# Design review: a minibinder for a Jeotgalicoccus VOC family protein

The target is a VOC family protein from Jeotgalicoccus, possibly a single domain of it. The site spans several strands, a helix and nearby loops, and mixes nonpolar patches with charged side chains. A 69-residue minibinder meets it mainly through helices 1 and 3.

Target sequence: MFKKLQSVMVYVEDVEAAKEFWTKKFDFVVKETIELPEDFKGYDLAPNDYAETSMTLFSKDFIRKYSPEVSLETPSLMFEVENIETLYEESKNKGVEVGELVEIPGTKTFNFQDGQGNYFAVGEPVE

Starting binder: GGGRRLTPEEKKNMLKAFFDELKRYDDPEIRAEKAREFNEELDRLEAEGRITERLLKNLIYLSEMMAAQ

Predicted complex (target, then binder):
């Protein structure tokens, strides 16, 4: 019986830049630093201290070297958020590349880019 | 537990030793056995307080991914 999605692995060219992006732009927390051979590092990130699902960053170079059969493509991810209008304005003010904030039935949503060519979405349920 | 956390260098060395051992074998069944042995060591380290439960889960993912080559 499945219980929850435990982790999503996101592979990036610059793992330090990615860690800085998620922590500084969106206040993600580093739950664990993963020390790897040859001074590679991985980062287990979460949106807050209470989130159960990890977004774990690894270097594409590390994966190419040690597990070359693994797909390096970033999955399409959507995060649930609250106070999405405030988040949208703060994201713009922090220099995040954002799309248009739109409302569709049941959800307000916008997309953003991580500075490494990957796109992500956020959504807030509406009544 | 009362154990001391592994240092960054000890963690790197532990992983390097595992990766080096795994490279010695092409047989998938042997590689899976090496990963299982490594994961048992990780479980013991976590039980002794030497690594966090969160790091344990991350390293089990890595060991399984590496062995599946």
């Amino acid at each position: 019986m499945f219980k929850k999605l435990q982790s999503v692995m996101v592979y990036v060219e610059d793992v330090e830049a990615a860690k800085e992006f998620w922590t500084k732009k969106f206040d993600f927390v580093v739950k664990e630093t993963i020390e790897l051979p040859e001074d590679f590092k991985g980062y287990d990130l979460a949106p807050n201290d209470y989130a159960e699902t990890s977004m774990t960053l690894f270097s594409k170079d590390f994966i190419r070297k040690y597990s070359p059969e693994v797909s390096l493509e970033t999955p399409s991810l959507m995060f649930e958020v609250e106070n999405i209008e405030t988040l949208y304005e703060e994201s713009k003010n922090k220099g995040v590349e954002v799309g248009e904030l739109v409302e569709i039935p049941g959800t307000k949503t916008f997309n953003f880019q991580d500075g490494q060519g990957n796109y992500f979405a956020v959504g807030e349920p509406v009544e | 537990g009362g154990g001391r956390r592994l240092t960054p260098e000890e963690k790197k060395n532990m992983l390097k030793a595992f990766f080096d051992e795994l490279k010695r074998y092409d047989d998938p069944e042997i590689r899976a056995e090496k990963a299982r042995e490594f994961n048992e060591e990780l479980d013991r380290l976590e039980a002794e307080g030497r690594i966090t439960e969160r790091l344990l889960k991350n390293l089990i993912y890595l060991s399984e991914m590496m062995a599946a080559q």

All structures, and all gains, losses and ties, are computed estimates rather than measurements. Every replacement is made in the binder, on the current lead, which at first is the starting design.

## 1. Positions 12, 55 and 66

Changing lysine 12 to methionine, leucine 55 to phenylalanine and methionine 66 to phenylalanine is predicted to compromise binding severely. No reliable binding arrangement emerges. Methionine cannot keep Lys12's salt bridge to target Asp39, and the larger rings must fit where Leu55 meets target Glu32 and Ile34 and Met66 meets target Tyr66. Any of these could contribute.

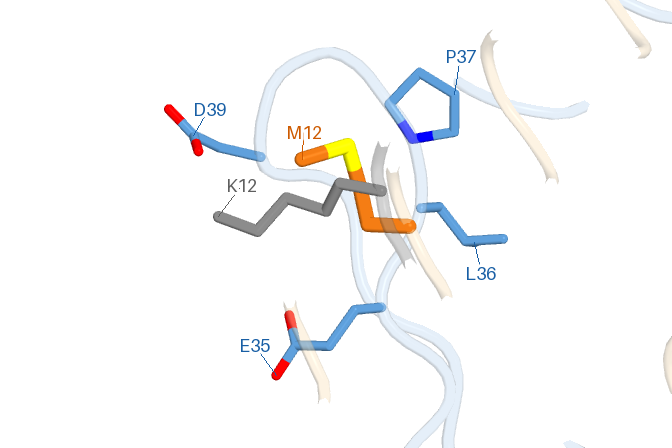
Lysine 12 to methionine near target Glu35, Leu36, Pro37 and Asp39, with the old side chain gray, the new one orange and target residues blue. Only one of the repeated predictions is pictured each time, with dashes for its possible hydrogen bonds; the description keeps to bonds found in a majority of the models.

## 2. Positions 55, 57 and 59

The model says that leucine 55 to asparagine, lysine 57 to asparagine and leucine 59 to phenylalanine together weaken the interface. On helix 3, Asn55 hydrogen bonds to target Glu32 but gives up target Ile34, perhaps a poor trade for nonpolar contact. Asn57 settles against target Gln6, while position 59 still only grazes Ile34. Binder Lys12 also loses its salt bridge.

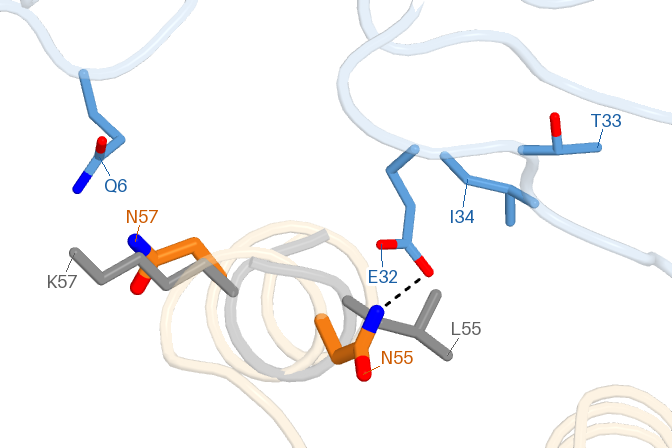
Leucine 55 to asparagine and lysine 57 to asparagine, with target Gln6, Glu32 and Ile34.

## 3. Position 65

With methionine 65 to histidine, predicted affinity is far lower than the current lead's. Met65, late in helix 3, lies against target Ser67 and Val70, and the variant cannot be placed with confidence. A rigid, polar ring probably fits this spot less well than a flexible, nonpolar chain.

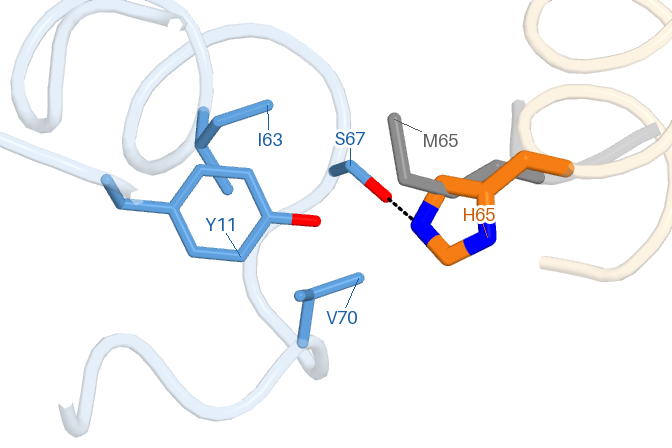
Methionine 65 to histidine beside target Ser67 and Val70.

## 4. Positions 16, 54 and 61

Lysine 16 to arginine, arginine 54 to tyrosine and tyrosine 61 to glutamate make for a worse binder in the prediction. The bound arrangement is uncertain. Position 16, beside target Pro37, keeps its charge, but Tyr54 cannot reproduce the salt bridge to target Asp44. Glu61 puts an acid where a ring covered target Met9 and Phe58.

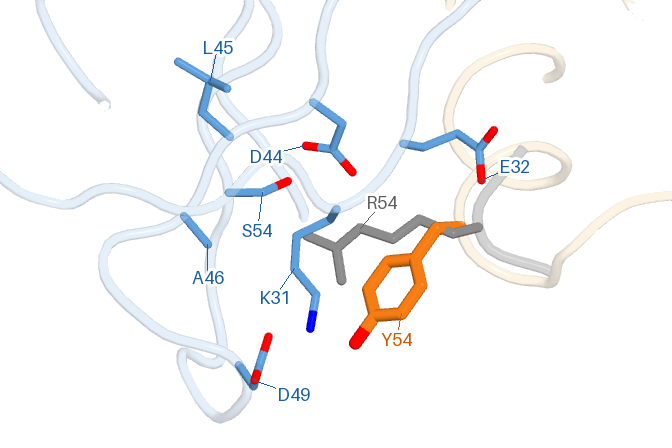
Arginine 54 to tyrosine near target Lys31, Asp44 and Ser54.

## 5. Position 11

The computed outcome of lysine 11 to glutamine is positive for binding, and this variant becomes the current lead. Both side chains rest on target Glu35 from helix 1, so the local contact does not explain the gain. Small adjustments elsewhere may: binder Lys12 reaches target Leu36, and binder Asn58 and Gln69 hydrogen bond to target Thr56 and the target Glu69 backbone, respectively.

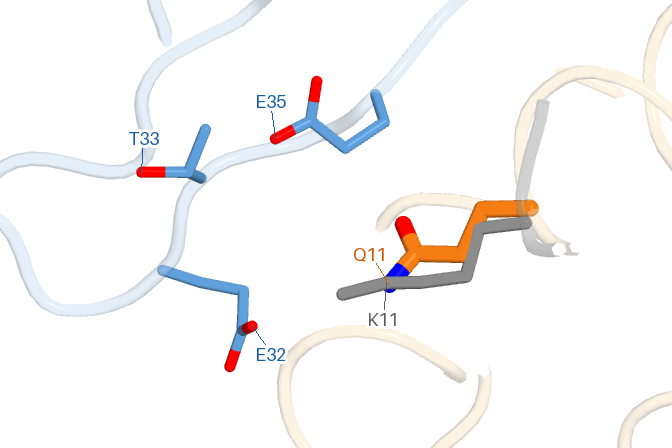
Lysine 11 to glutamine beside target Glu35.

## 6. Position 12

Lysine 12 to isoleucine leaves a much weaker predicted binder. Lys12 lies along target Glu35 and Leu36 and pairs with target Asp39, whereas the variant finds no dependable placement. Losing that charge pair may be costly with the rest of the interface as it stands.

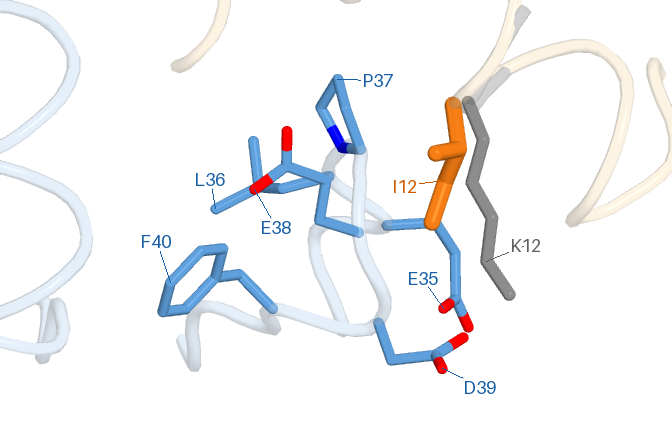
Lysine 12 to isoleucine, overlaid on the earlier design's pose, near target Glu35, Leu36 and Asp39.

## 7. Positions 54, 55 and 58

Arginine 54 to leucine, leucine 55 to alanine and asparagine 58 to aspartate appear, in the model, to damage binding badly. No trustworthy complex results. Leu54 cannot pair with target Asp44, Ala55 offers target Ile34 little surface, and Asp58 would bring a negative charge close to Asp44, formerly Asn58's hydrogen-bond partner.

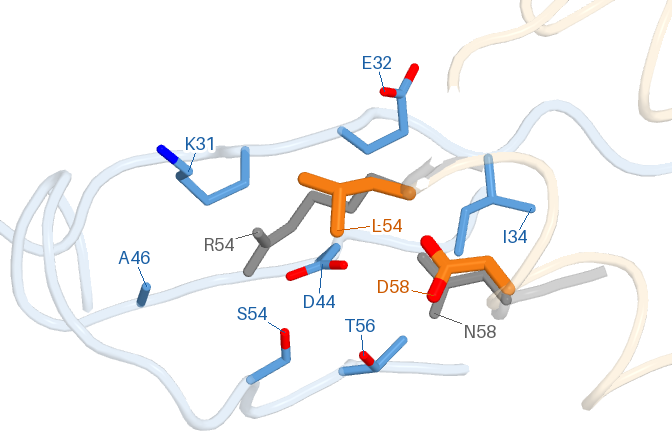
Arginine 54 to leucine and asparagine 58 to aspartate, overlaid on the earlier design's pose, near target Lys31, Asp44 and Thr56.

## 8. Positions 11, 55 and 58

According to the model, glutamine 11 to leucine, leucine 55 to threonine and asparagine 58 to leucine weaken the interface. Leu11 has no lasting target contact. Thr55 still touches target Ile34 and hydrogen bonds to target Glu32. Leu58 covers Ile34 and target Asp44 and Thr56 without Asn58's hydrogen bonds, and binder Arg54 loses its bond to target Ser54. The cost cannot be assigned to one replacement.

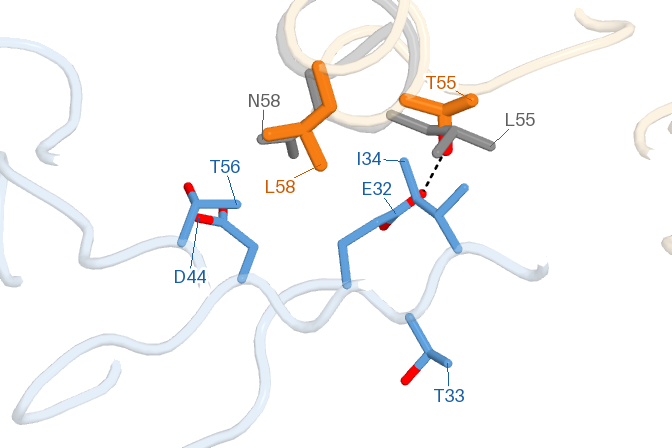
Asparagine 58 to leucine and leucine 55 to threonine, with target Glu32, Ile34, Asp44 and Thr56.

## 9. Positions 8, 61 and 69

For proline 8 to methionine, tyrosine 61 to tryptophan and glutamine 69 to tyrosine, expected affinity is lower. Met8 keeps the contact with target Glu35. Trp61 reaches target Phe58 but drops the hydrogen bond to target Tyr11. Terminal Tyr69 leans on target Glu69 and Val70, giving up glutamine's bonds to that loop. The added bulk apparently does not repay the lost polar contacts.

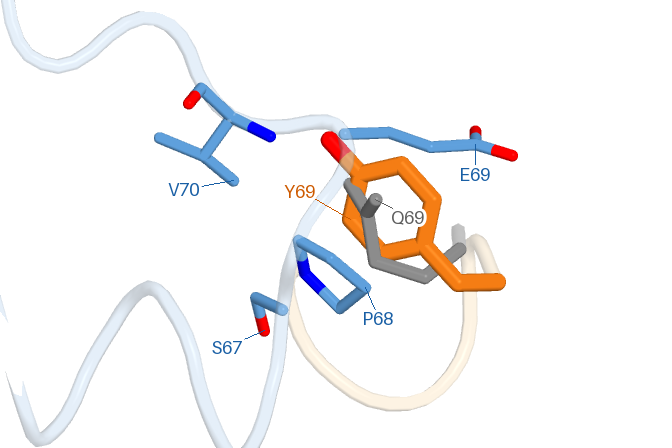
Glutamine 69 to tyrosine beside target Ser67, Pro68, Glu69 and Val70.

## 10. Position 15

Leucine 15 to methionine makes for an essentially unchanged binder in the prediction, so the current lead stays. Either side chain covers target Leu36 and Pro37 from helix 1, as suits their similar size and nonpolar character. Binder Asn58 loses its bond to target Thr56 at no evident cost.

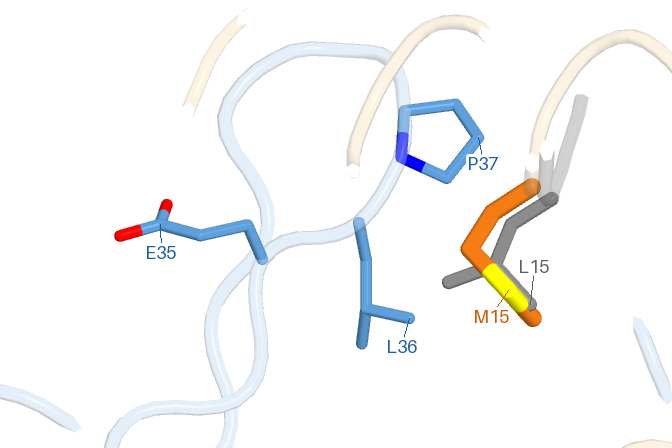
Leucine 15 to methionine against target Leu36 and Pro37.

## 11. Positions 15, 55 and 66

The computed effect of leucine 15 to phenylalanine, leucine 55 to phenylalanine and methionine 66 to phenylalanine is negative for binding. Phe15 extends to target Ile34 and Glu35, Phe55 keeps leucine's partners, and Phe66 adds target Ile63 and Ser67. These broader contacts do not explain the decline, though the rings may fit with some strain.

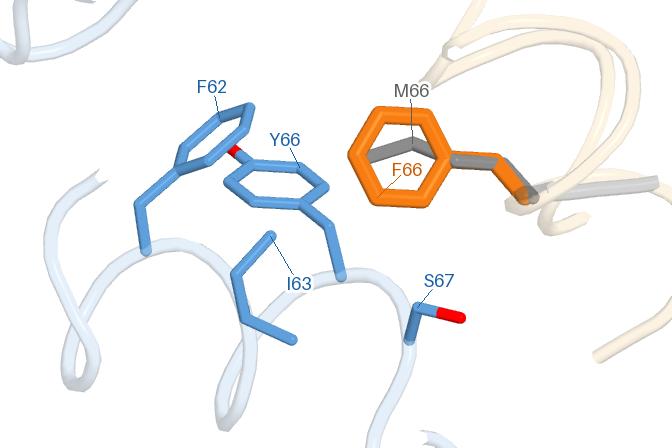
Methionine 66 to phenylalanine among target Phe62, Ile63, Tyr66 and Ser67.

## 12. Positions 12, 58 and 61

Lysine 12 to isoleucine, asparagine 58 to isoleucine and tyrosine 61 to lysine leave a stronger predicted binder, which becomes the current lead. Ile12 trades the salt bridge for contact with target Pro37, retaining Glu35 and Leu36. Ile58 exchanges hydrogen bonds for a fit against target Glu32, Ile34 and Asp44. Lys61 stays on target Met9 and bonds to target Ser7 instead of Tyr11.

Binder Gln11 also bonds to the Glu35 backbone, and binder Met65 reaches Met9. Since Ile12 alone fares badly in variant 6, its effect evidently depends on the accompanying helix 3 replacements.

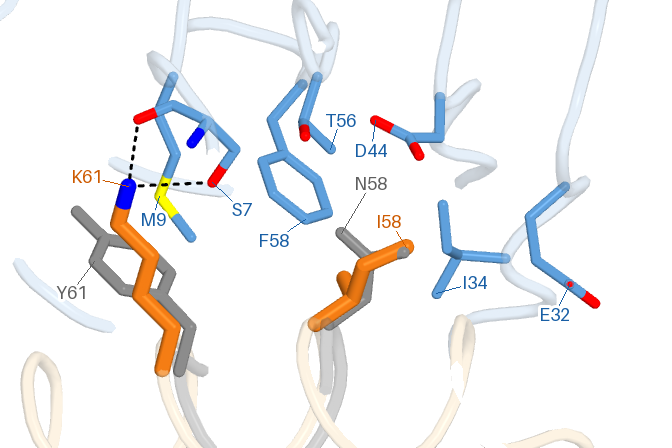
Asparagine 58 to isoleucine and tyrosine 61 to lysine, with target Ser7, Met9, Glu32, Ile34 and Asp44.

## 13. Positions 12, 15 and 58

Isoleucine 12 to tyrosine, leucine 15 to phenylalanine and isoleucine 58 to phenylalanine are predicted to compromise binding sharply. The variant has no convincing placement. Rings replace compact side chains against target Leu36 and Pro37 and beside target Ile34, which may prevent both helices from seating together.

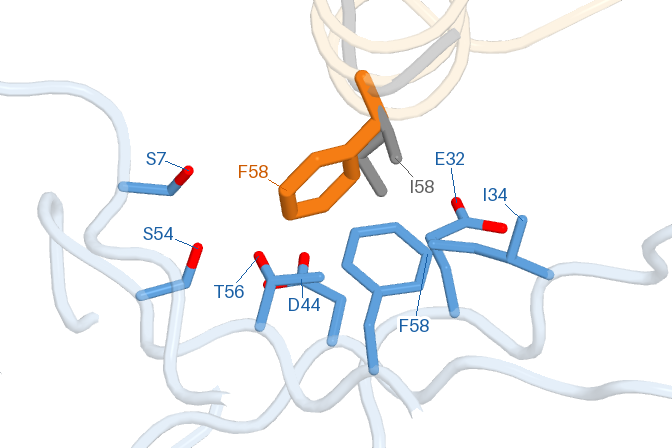
Isoleucine 58 to phenylalanine near target Glu32, Ile34 and Asp44.

## 14. Position 12

The model says isoleucine 12 to tyrosine alone greatly weakens the interface. Tyr12 keeps target Leu36 and Pro37 but leaves Glu35. Binder Gln11 loses its backbone hydrogen bond and binder Leu55 slips off target Ile34, suggesting that the ring shifts the whole binder. This replacement could account for much of variant 13's loss.

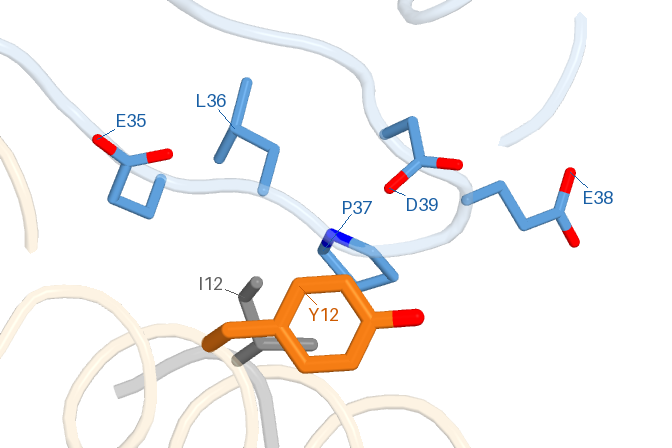
Isoleucine 12 to tyrosine beside target Glu35, Leu36 and Pro37.

## 15. Positions 54, 61 and 66

With arginine 54 to serine, lysine 61 to methionine and methionine 66 to tyrosine, predicted affinity is far lower. Ser54 touches only target Glu32, losing the Asp44 salt bridge. Met61 keeps target Met9 but not the Ser7 hydrogen bond, and binder Tyr66 adds no partner beyond target Tyr66. Removing positive charges from a partly acidic site is a plausible cause.

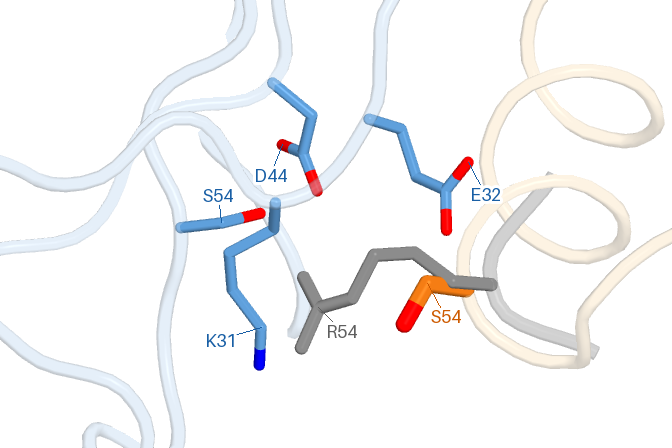
Arginine 54 to serine near target Lys31, Glu32 and Asp44.

## 16. Positions 16, 23 and 57

Lysine 16 to arginine, lysine 23 to methionine and lysine 57 to arginine make for a better predicted binder and the new current lead. Arg16 remains on target Pro37. Met23 rests against target Tyr66 and Arg57 against target Gln6, where the lysines made only glancing contact. Filling out these edges may explain the gain, though no replacement is isolated.

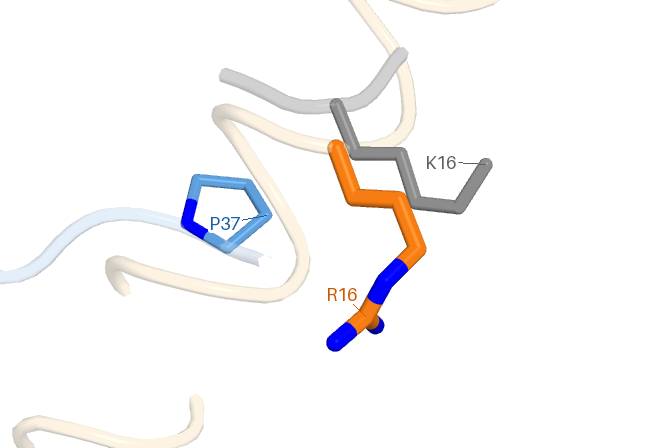
Lysine 16 to arginine beside target Pro37.

## The final design and what the target wants

The best design is variant 16, which also carries the replacements from variants 5 and 12. It is predicted to bind far better than the start, with a confidently modelled interface.

Final binder: GGGRRLTPEEQINMLRAFFDELMRYDDPEIRAEKAREFNEELDRLEAEGRITERLLRILIKLSEMMAAQ

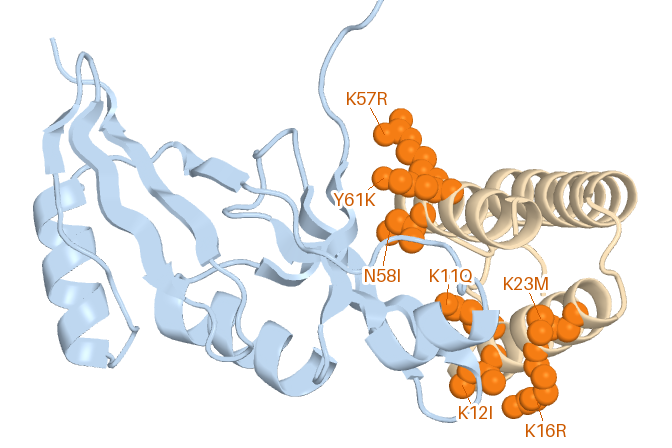
The final complex, with the target pale blue, the binder pale orange and side chains that differ from the start as orange spheres.

On binder helix 1, the predictions favor glutamine at 11 beside target Glu35, and leucine or methionine at 15 over target Leu36 and Pro37. Isoleucine suits position 12, but only alongside Ile58 and Lys61 among the combinations tried. Binder Phe19, never varied, spans target Pro37, Phe62 and Tyr66, with binder Arg16 and Met23 at its flanks.

On helix 3, they favor aliphatic side chains at 55 and 58 around target Ile34, leucine at 62 (also never varied) against target Phe58 and Phe62, and methionines at 65 and 66. Long basic side chains supply the rest: Arg54 pairs with target Asp44, Arg57 meets target Gln6, and Lys61 bonds to target Ser7.

The clearest things to avoid are tyrosine at 12, histidine at 65 and removing Lys12 in isolation. Every variant that replaces Arg54 or Leu55, or introduces an aromatic ring, also loses predicted binding, although most of that evidence comes from combined replacements.